# Mutating a minibinder against a DUF2690 protein

The target is a DUF2690 domain-containing protein from Streptomycetaceae, possibly represented here by a single domain. Its binding site combines a largely nonpolar segment near the N-terminus with strands and loops bearing acidic, aromatic and small residues.

Target sequence: MKRGPMPSIVRSAAKIGAASLMALSAVALSSGSAQANTYPYDGADPASTYCGGTTSTPYSSTLTWGDGSYAGTVYLRYNSGCRTVWAKIVLASPQDACGNASAGMACAEAVVHRNDDGAEMSCYVPQGATSCYTAMLNDANMSSHAEGFLDTAYGTRYAQTSDY

Starting binder, 82 residues: DFLPLERYRDVFPKDVLELLDWVRENFDDFPPRFFYSDGNVRIRVRLSASGNVYRARIRLKNGRRFLVRIDRDGDIRVLELQ

The two are predicted to dock like this:
Amino acid sequence: MKRGPMPSIVRSAAKIGAASLMALSAVALSSGSAQANTYPYDGADPASTYCGGTTSTPYSSTLTWGDGSYAGTVYLRYNSGCRTVWAKIVLASPQDACGNASAGMACAEAVVHRNDDGAEMSCYVPQGATSCYTAMLNDANMSSHAEGFLDTAYGTRYAQTSDY
Amino acid sequence: DFLPLERYRDVFPKDVLELLDWVRENFDDFPPRFFYSDGNVRIRVRLSASGNVYRARIRLKNGRRFLVRIDRDGDIRVLELQ
Repeated sequence: MKRGPMPSIVRSAAKIGAASLMALSAVALSSGSAQANTYPYDGADPASTYCGGTTSTPYSSTLTWGDGSYAGTVYLRYNSGCRTVWAKIVLASPQDACGNASAGMACAEAVVHRNDDGAEMSCYVPQGATSCYTAMLNDANMSSHAEGFLDTAYGTRYAQTSDY
Repeated sequence: DFLPLERYRDVFPKDVLELLDWVRENFDDFPPRFFYSDGNVRIRVRLSASGNVYRARIRLKNGRRFLVRIDRDGDIRVLELQ
């Protein structure tokens, strides 16, 4: 019974999503308020976007394996010219595969999360690589942190930086 | 550490619990990104890069925040943030 009927949140989200899509023409009249919350650097690649200023790492946090040994570091990166943040994750060793539970493989991901509105950008570490970085989020007059995930057959390892 | 969902059944509203169960039961058909917000809850659900875990970020009206892992094998675990 419970699994047959669609939950209210899913029904409401589909209705809101459909209404938002169909009401994009009506919401287009009010898109000014949505555009007032739009930030031009959100989604931009920090490596190919000229920002000037200084790029720094205000905070970082370590990821550990289940036995406590070092697995990698997640970084909250910041540029003062664009006043943007992004996340970077660097692993102690290459990811052999970003796979499935039957293979027992680890899959690493970095996320930058903006607290003010919940905006996020993410990246995953490709097979054979040790790192990835996310697209930028505006952080001017806002608060954000970075998160690192390392998925294993035995659970997800998690690290979070302080907010900047 | 992530803890079993059972530790949080009295914490999450019923409609949130129903959503988590739905994602688990419809793992292969649930969208890779999902967002819902009303006056009581804000929820963002994302499929991991591996395709084997959904992660739900949940903020409740009382301000408490959670990261929920829903594994392909049906295990649901919860980490309370901050």

All structures and outcomes here are computed predictions, not experimental measurements. Each variant mutates the binder and is compared with its parent, the best design so far.

## Tyr36→Ser/Ser50→Leu

Our model estimates that Tyr36→Ser/Ser50→Leu diminishes binding. Tyr36, in the binder's first strand, rests against target Ile9, which serine only grazes. Loop residue Leu50 gains contact with target Cys107 and Tyr124. The lost aromatic packing may outweigh that gain, but the effects are not separated. We keep the starting design.

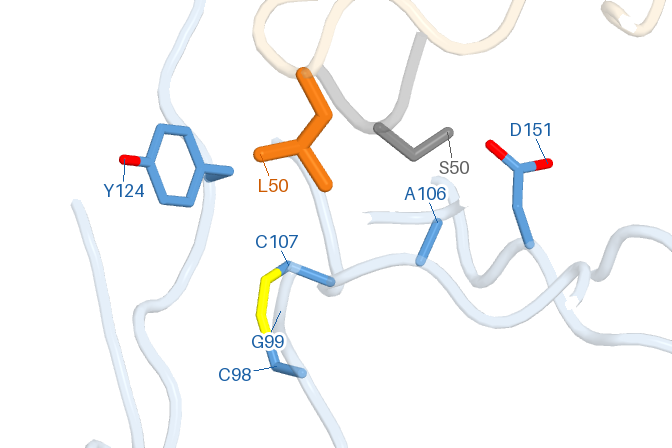
Ser50→Leu near target Cys107 and Tyr124, with the old side chain gray, the new one orange and target residues blue. The close-ups each come from a single predicted structure, whose polar contacts are dashed; some don't hold up in repeat predictions, and the text doesn't count them.

## Leu20→Phe/Arg33→Tyr

For predicted binding, Leu20→Phe/Arg33→Tyr is very harmful. Leu20, in the binder's second helix, has no lasting target contact, and first-strand Arg33 only brushes target Ser122. The variant cannot be placed reliably on the target, and those sparse contacts do not explain why. It is dropped.

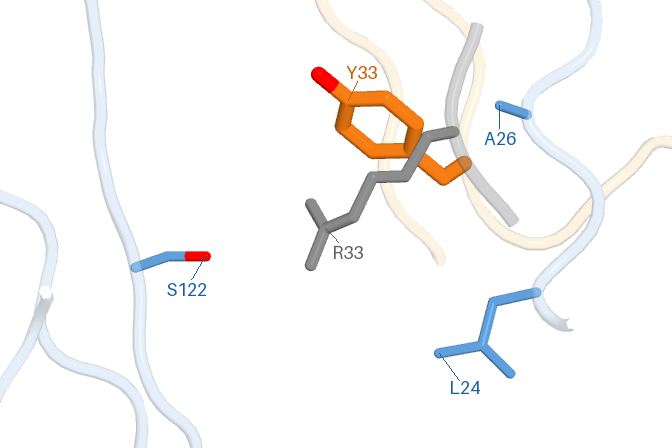
Arg33→Tyr with target Leu24, Ala26 and Ser122.

## Arg33→Tyr/Asn52→Phe

The thing to know about Arg33→Tyr/Asn52→Phe is that it greatly strengthens the predicted interaction. Binder loop residue Asn52 skims target Gly99 and Asn100, whereas Phe52 lies against both and against Ala106. Binder Tyr33 makes no persistent contact. The binder also shifts, and its Ser48 and the backbone of its Ala49 gain hydrogen bonds to target Glu109.

A flat ring plausibly suits a target loop whose small residues leave the backbone accessible, although neither mutation is tested alone. Both carry forward.

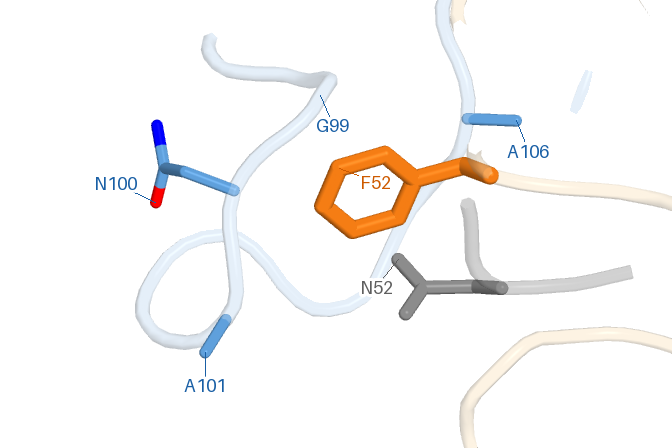
Asn52→Phe with target Gly99, Asn100 and Ala106.

## Glu25→Asp/Arg57→Ile

Modeling suggests that, upon Glu25→Asp/Arg57→Ile, the binder loses much of its affinity. Arg57, in its third strand, lies against target His113 and forms salt bridges with target Glu120 and Glu147. Short, uncharged isoleucine cannot replace those bridges, and the binder moves. In its second helix, Asp25 gives up only a marginal contact with target Met1, so the arginine seems the likelier cause. The pair is set aside.

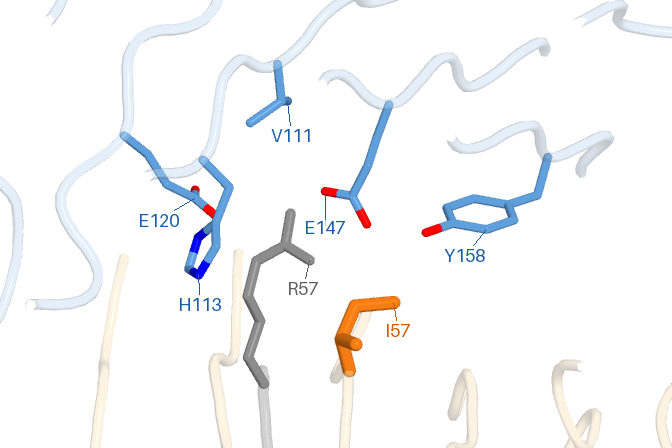
Arg57→Ile with target His113, Glu120 and Glu147.

## Trp22→Tyr/Leu79→Glu

Our model estimates that Trp22→Tyr/Leu79→Glu sharply diminishes binding. Trp22, in the binder's second helix, covers target Pro5, Met6 and Pro7, while fifth-strand Leu79 meets target Tyr158. No dependable arrangement emerges for the variant. A carboxylate may be a poor substitute for leucine beside an aromatic ring, but either mutation could contribute. The best design so far is unchanged.

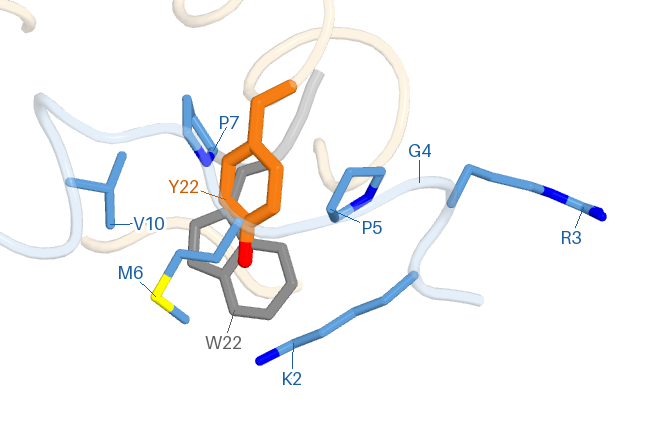
Trp22→Tyr with target Pro5, Met6, Pro7 and Val10.

## Phe30→Val/Arg44→Lys

For computed binding, Phe30→Val/Arg44→Lys is strongly detrimental. Binder loop residue Phe30 lightly touches target Val10, a contact valine loses. Second-strand Arg44 hydrogen-bonds to the backbone of target Asp117, while lysine bonds to that of Gly118 instead. The binder shifts, and its Phe34 leaves target Ile9, Val10 and Ala13. Preserving nonpolar character and charge apparently does not preserve the fit, and neither mutation is kept.

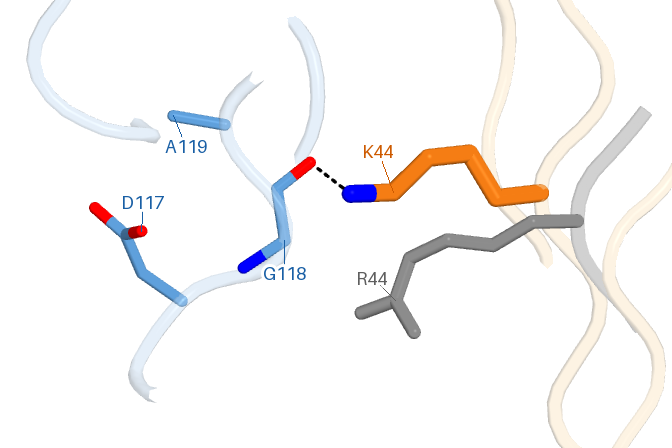
Arg44→Lys with target Asp117, Gly118 and Ala119.

## Phe2→Tyr/Leu81→Val

The point about Phe2→Tyr/Leu81→Val is that it greatly weakens the modeled interaction. Both positions lie in the binder's terminal loops: Phe2 sits against target Thr156 and Tyr158, and Leu81 just reaches that same tyrosine. The variant has no reliable placement. An added hydroxyl might be hard to accommodate, or valine might disturb the chain end. Both are discarded.

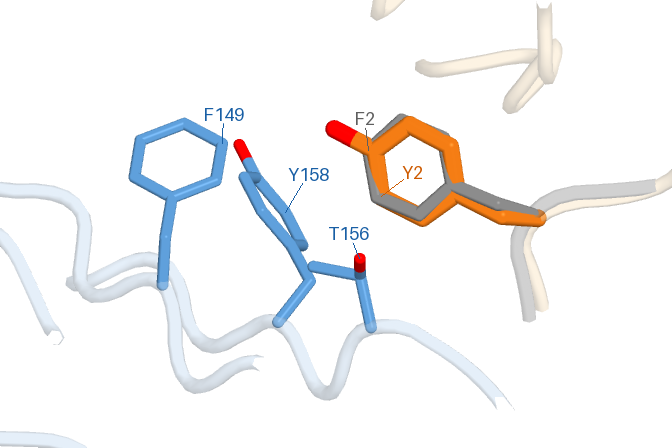
Phe2→Tyr, laid onto the earlier design's pose, with target Phe149, Thr156 and Tyr158.

## Trp22→Tyr/Glu25→Asp

Modeling suggests that, upon Trp22→Tyr/Glu25→Asp, the binder gains affinity. Its Tyr22 still covers target Met6 and Pro7, though no longer Pro5, and its Asp25 has no stable contact. These contacts do not explain the gain. Each mutation has appeared in an unfavorable pair, which now casts suspicion on their earlier partners, Leu79→Glu and Arg57→Ile. Tyr22 and Asp25 carry forward.

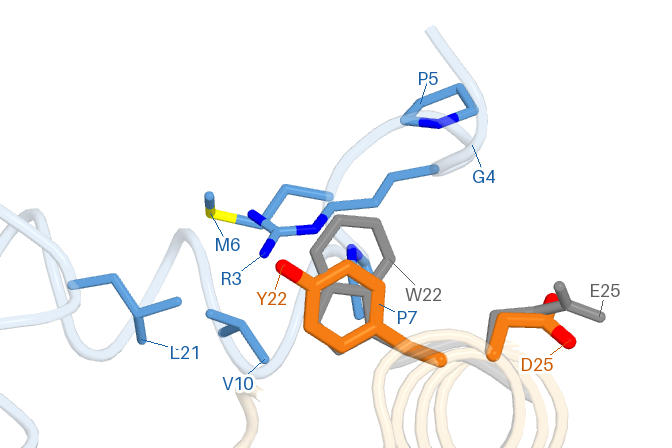
Trp22→Tyr/Glu25→Asp with target Pro5, Met6, Pro7 and Val10.

## Asp71→Met

Our model estimates that Asp71→Met boosts binding. Asp71, in the binder's fourth strand, has no regular partner on the target, but methionine reaches across to lie against target Asp151. The benefit probably comes from added packing, from removing a negative charge near an acidic residue, or from both. Met71 joins the best design so far.

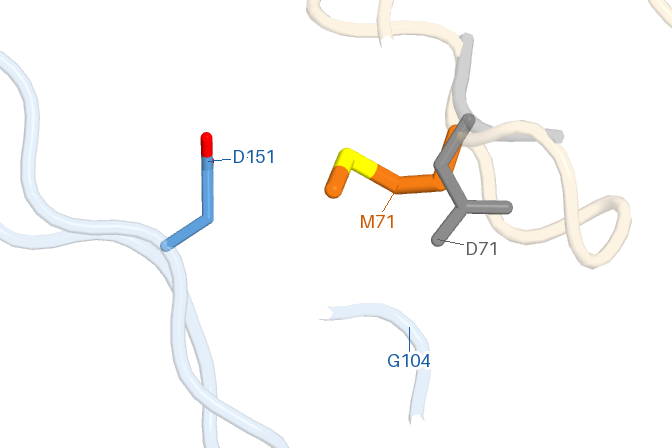
Asp71→Met with target Gly104 and Asp151.

## Arg57→Ile

For predicted binding, Arg57→Ile alone is very harmful. The binder loses its salt bridges to target Glu120 and Glu147, along with its hydrogen bond and packing at His113. Isoleucine merely grazes target Glu147 and Tyr158, and the binder shifts, giving up hydrogen bonds from its Arg44 and Arg46 to the target backbone. This acidic patch appears to need a long, positive hydrogen-bond donor. Arg57 stays.

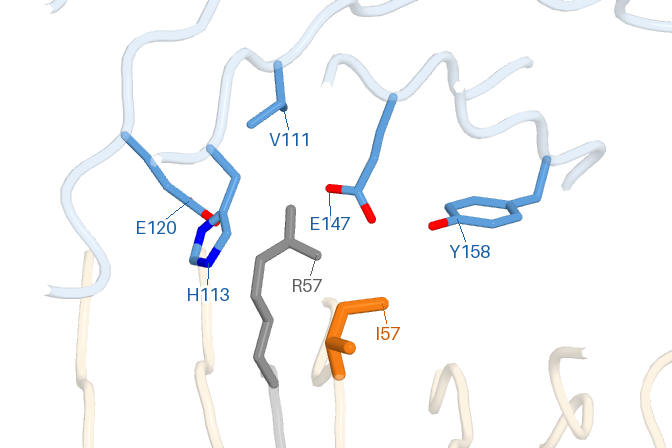
Arg57→Ile with target Val111, His113, Glu120, Glu147 and Tyr158.

## Asp10→Ser/Leu47→Arg

The thing to know about Asp10→Ser/Leu47→Arg is that it severely weakens the computed interaction. Neither position, in the binder's first helix and second strand respectively, holds a target contact before or after. Elsewhere, binder Ser48 gains contact with target Tyr124, while binder Ala49 and Arg69 lose target Cys123 and Thr156, respectively. An effect on the binder's own fold is possible, but the contacts leave the cause open. We drop the pair.

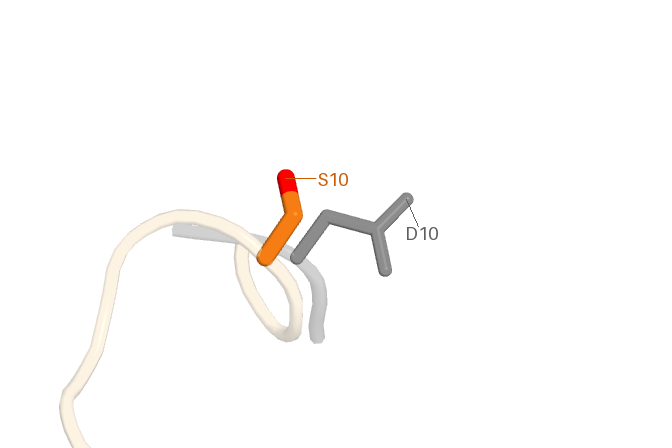
Asp10→Ser, with no target residue close enough to draw.

## Pro32→Ser/Tyr54→Arg

Modeling suggests that, with Pro32→Ser/Tyr54→Arg, the binder gains affinity. Neither its loop position 32 nor its third-strand position 54 engages the target steadily in either form, and its Arg55 loses packing against target Phe149. The contacts offer no explanation for the improvement. Both mutations carry forward.

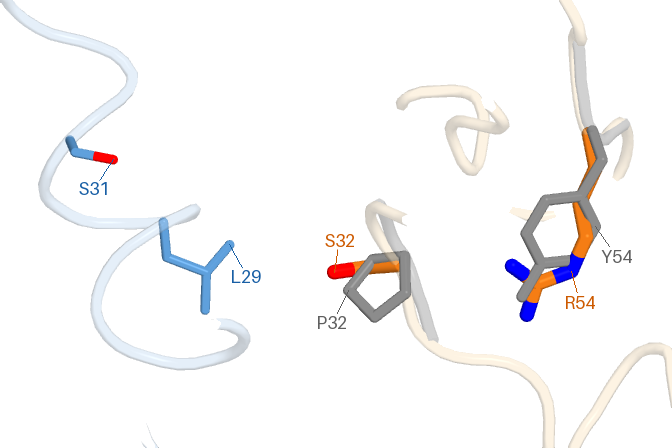
Pro32→Ser/Tyr54→Arg with target Leu29 and Ser31.

## Tyr22→Leu

Our model estimates that Tyr22→Leu leaves binding about the same. The tyrosine meets target Met6, Pro7 and Val10, whereas leucine meets Ala13. Nearby contacts rearrange, with binder Asp15 picking up target Pro7. This nonpolar target segment seems to accept more than one packing arrangement. The best design so far retains Tyr22.

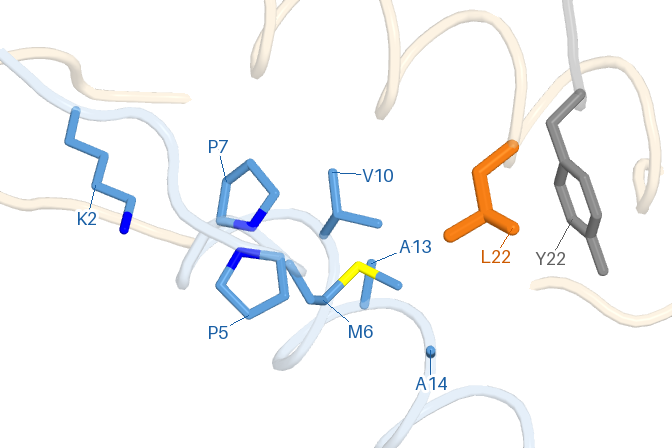
Tyr22→Leu with target Met6, Pro7, Val10 and Ala13.

## Ala49→Ile

For modeled binding, Ala49→Ile is highly damaging. In a binder loop, Ala49 fits against target Tyr124, while isoleucine contacts Cys123 instead. The binder moves, separating its Arg55 from target Val111 and its Met71 from target Asp151, and breaking the salt bridge from its Arg69 to target Glu109. The branched side chain is probably too bulky for this close approach. Ala49 stays.

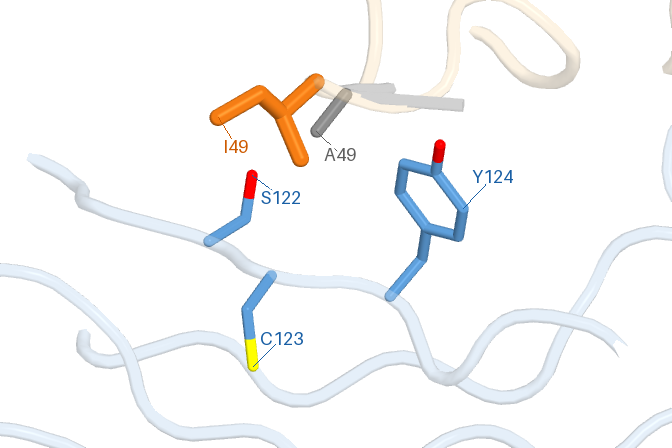
Ala49→Ile with target Ser122, Cys123 and Tyr124.

## Tyr33→Glu/Phe34→Asn

The point about Tyr33→Glu/Phe34→Asn is that it leaves the predicted interaction essentially alone. In the binder's first strand, Asn34 surrenders the ring's packing against target Ile9, Val10 and Ala13, while Glu33 faintly touches target Gly17. Binder Leu19 gains contact with target Val10, which may compensate. The pair is not adopted.

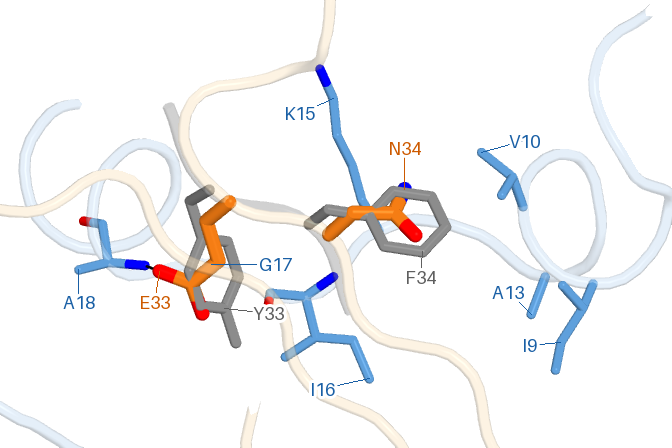
Tyr33→Glu/Phe34→Asn with target Ile9, Val10, Ala13 and Gly17.

## Asp1→Ala

Modeling suggests that, upon Asp1→Ala, the binder loses a great deal of affinity. Its N-terminal aspartate forms a salt bridge with target Arg157, which alanine cannot make. Binder Arg77 also loses hydrogen bonds to the backbone of target Thr152 and Gly155, suggesting that the charge pair steadies this edge of the interface. Asp1 stays.

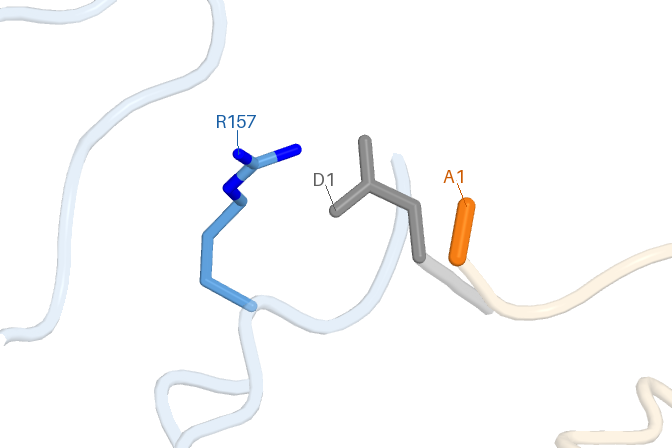
Asp1→Ala with target Arg157.

## The final design and what the target wants

The best design overall carries Trp22→Tyr/Glu25→Asp/Pro32→Ser/Arg33→Tyr/Asn52→Phe/Tyr54→Arg/Asp71→Met. It is predicted to bind far better than the start, with a confidently modeled interface.

Final sequence: DFLPLERYRDVFPKDVLELLDYVRDNFDDFPSYFFYSDGNVRIRVRLSASGFVRRARIRLKNGRRFLVRIMRDGDIRVLELQ

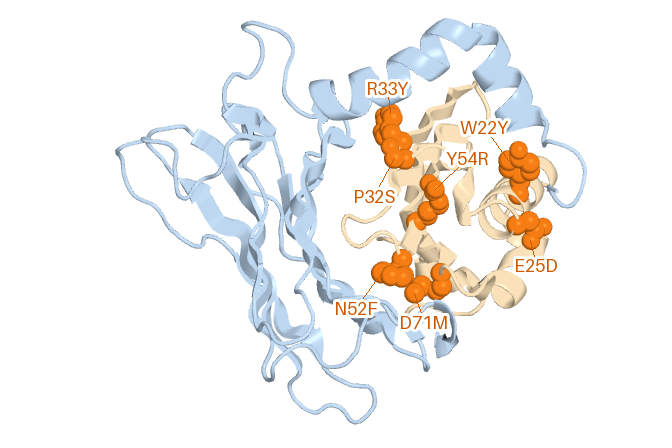
The final complex, with the target pale blue, the binder pale orange and side chains that differ from the start as orange spheres.

The predictions favor complementary charges. Binder arginines at 46, 55, 57 and 69 face target Glu109, Glu120, Glu147 and Asp151, while binder Asp1 pairs with target Arg157. Single mutations support Arg57 and Asp1 directly; the other arginines are supported only by their contacts.

Around these charges, the predictions favor a small alanine at binder position 49 and methionine over aspartate at 71. Binder Phe52 against target Gly99, and binder Phe2 and Leu79 against target Tyr158, also look worth keeping, though that evidence comes from paired mutations. Packing against the target's N-terminal segment appears more forgiving, with tyrosine and leucine serving about equally at binder position 22.

The changes to avoid, by these predictions, are removing the binder's charge at 1 or 57, adding branched bulk at 49 and, less certainly, placing an acid at 79.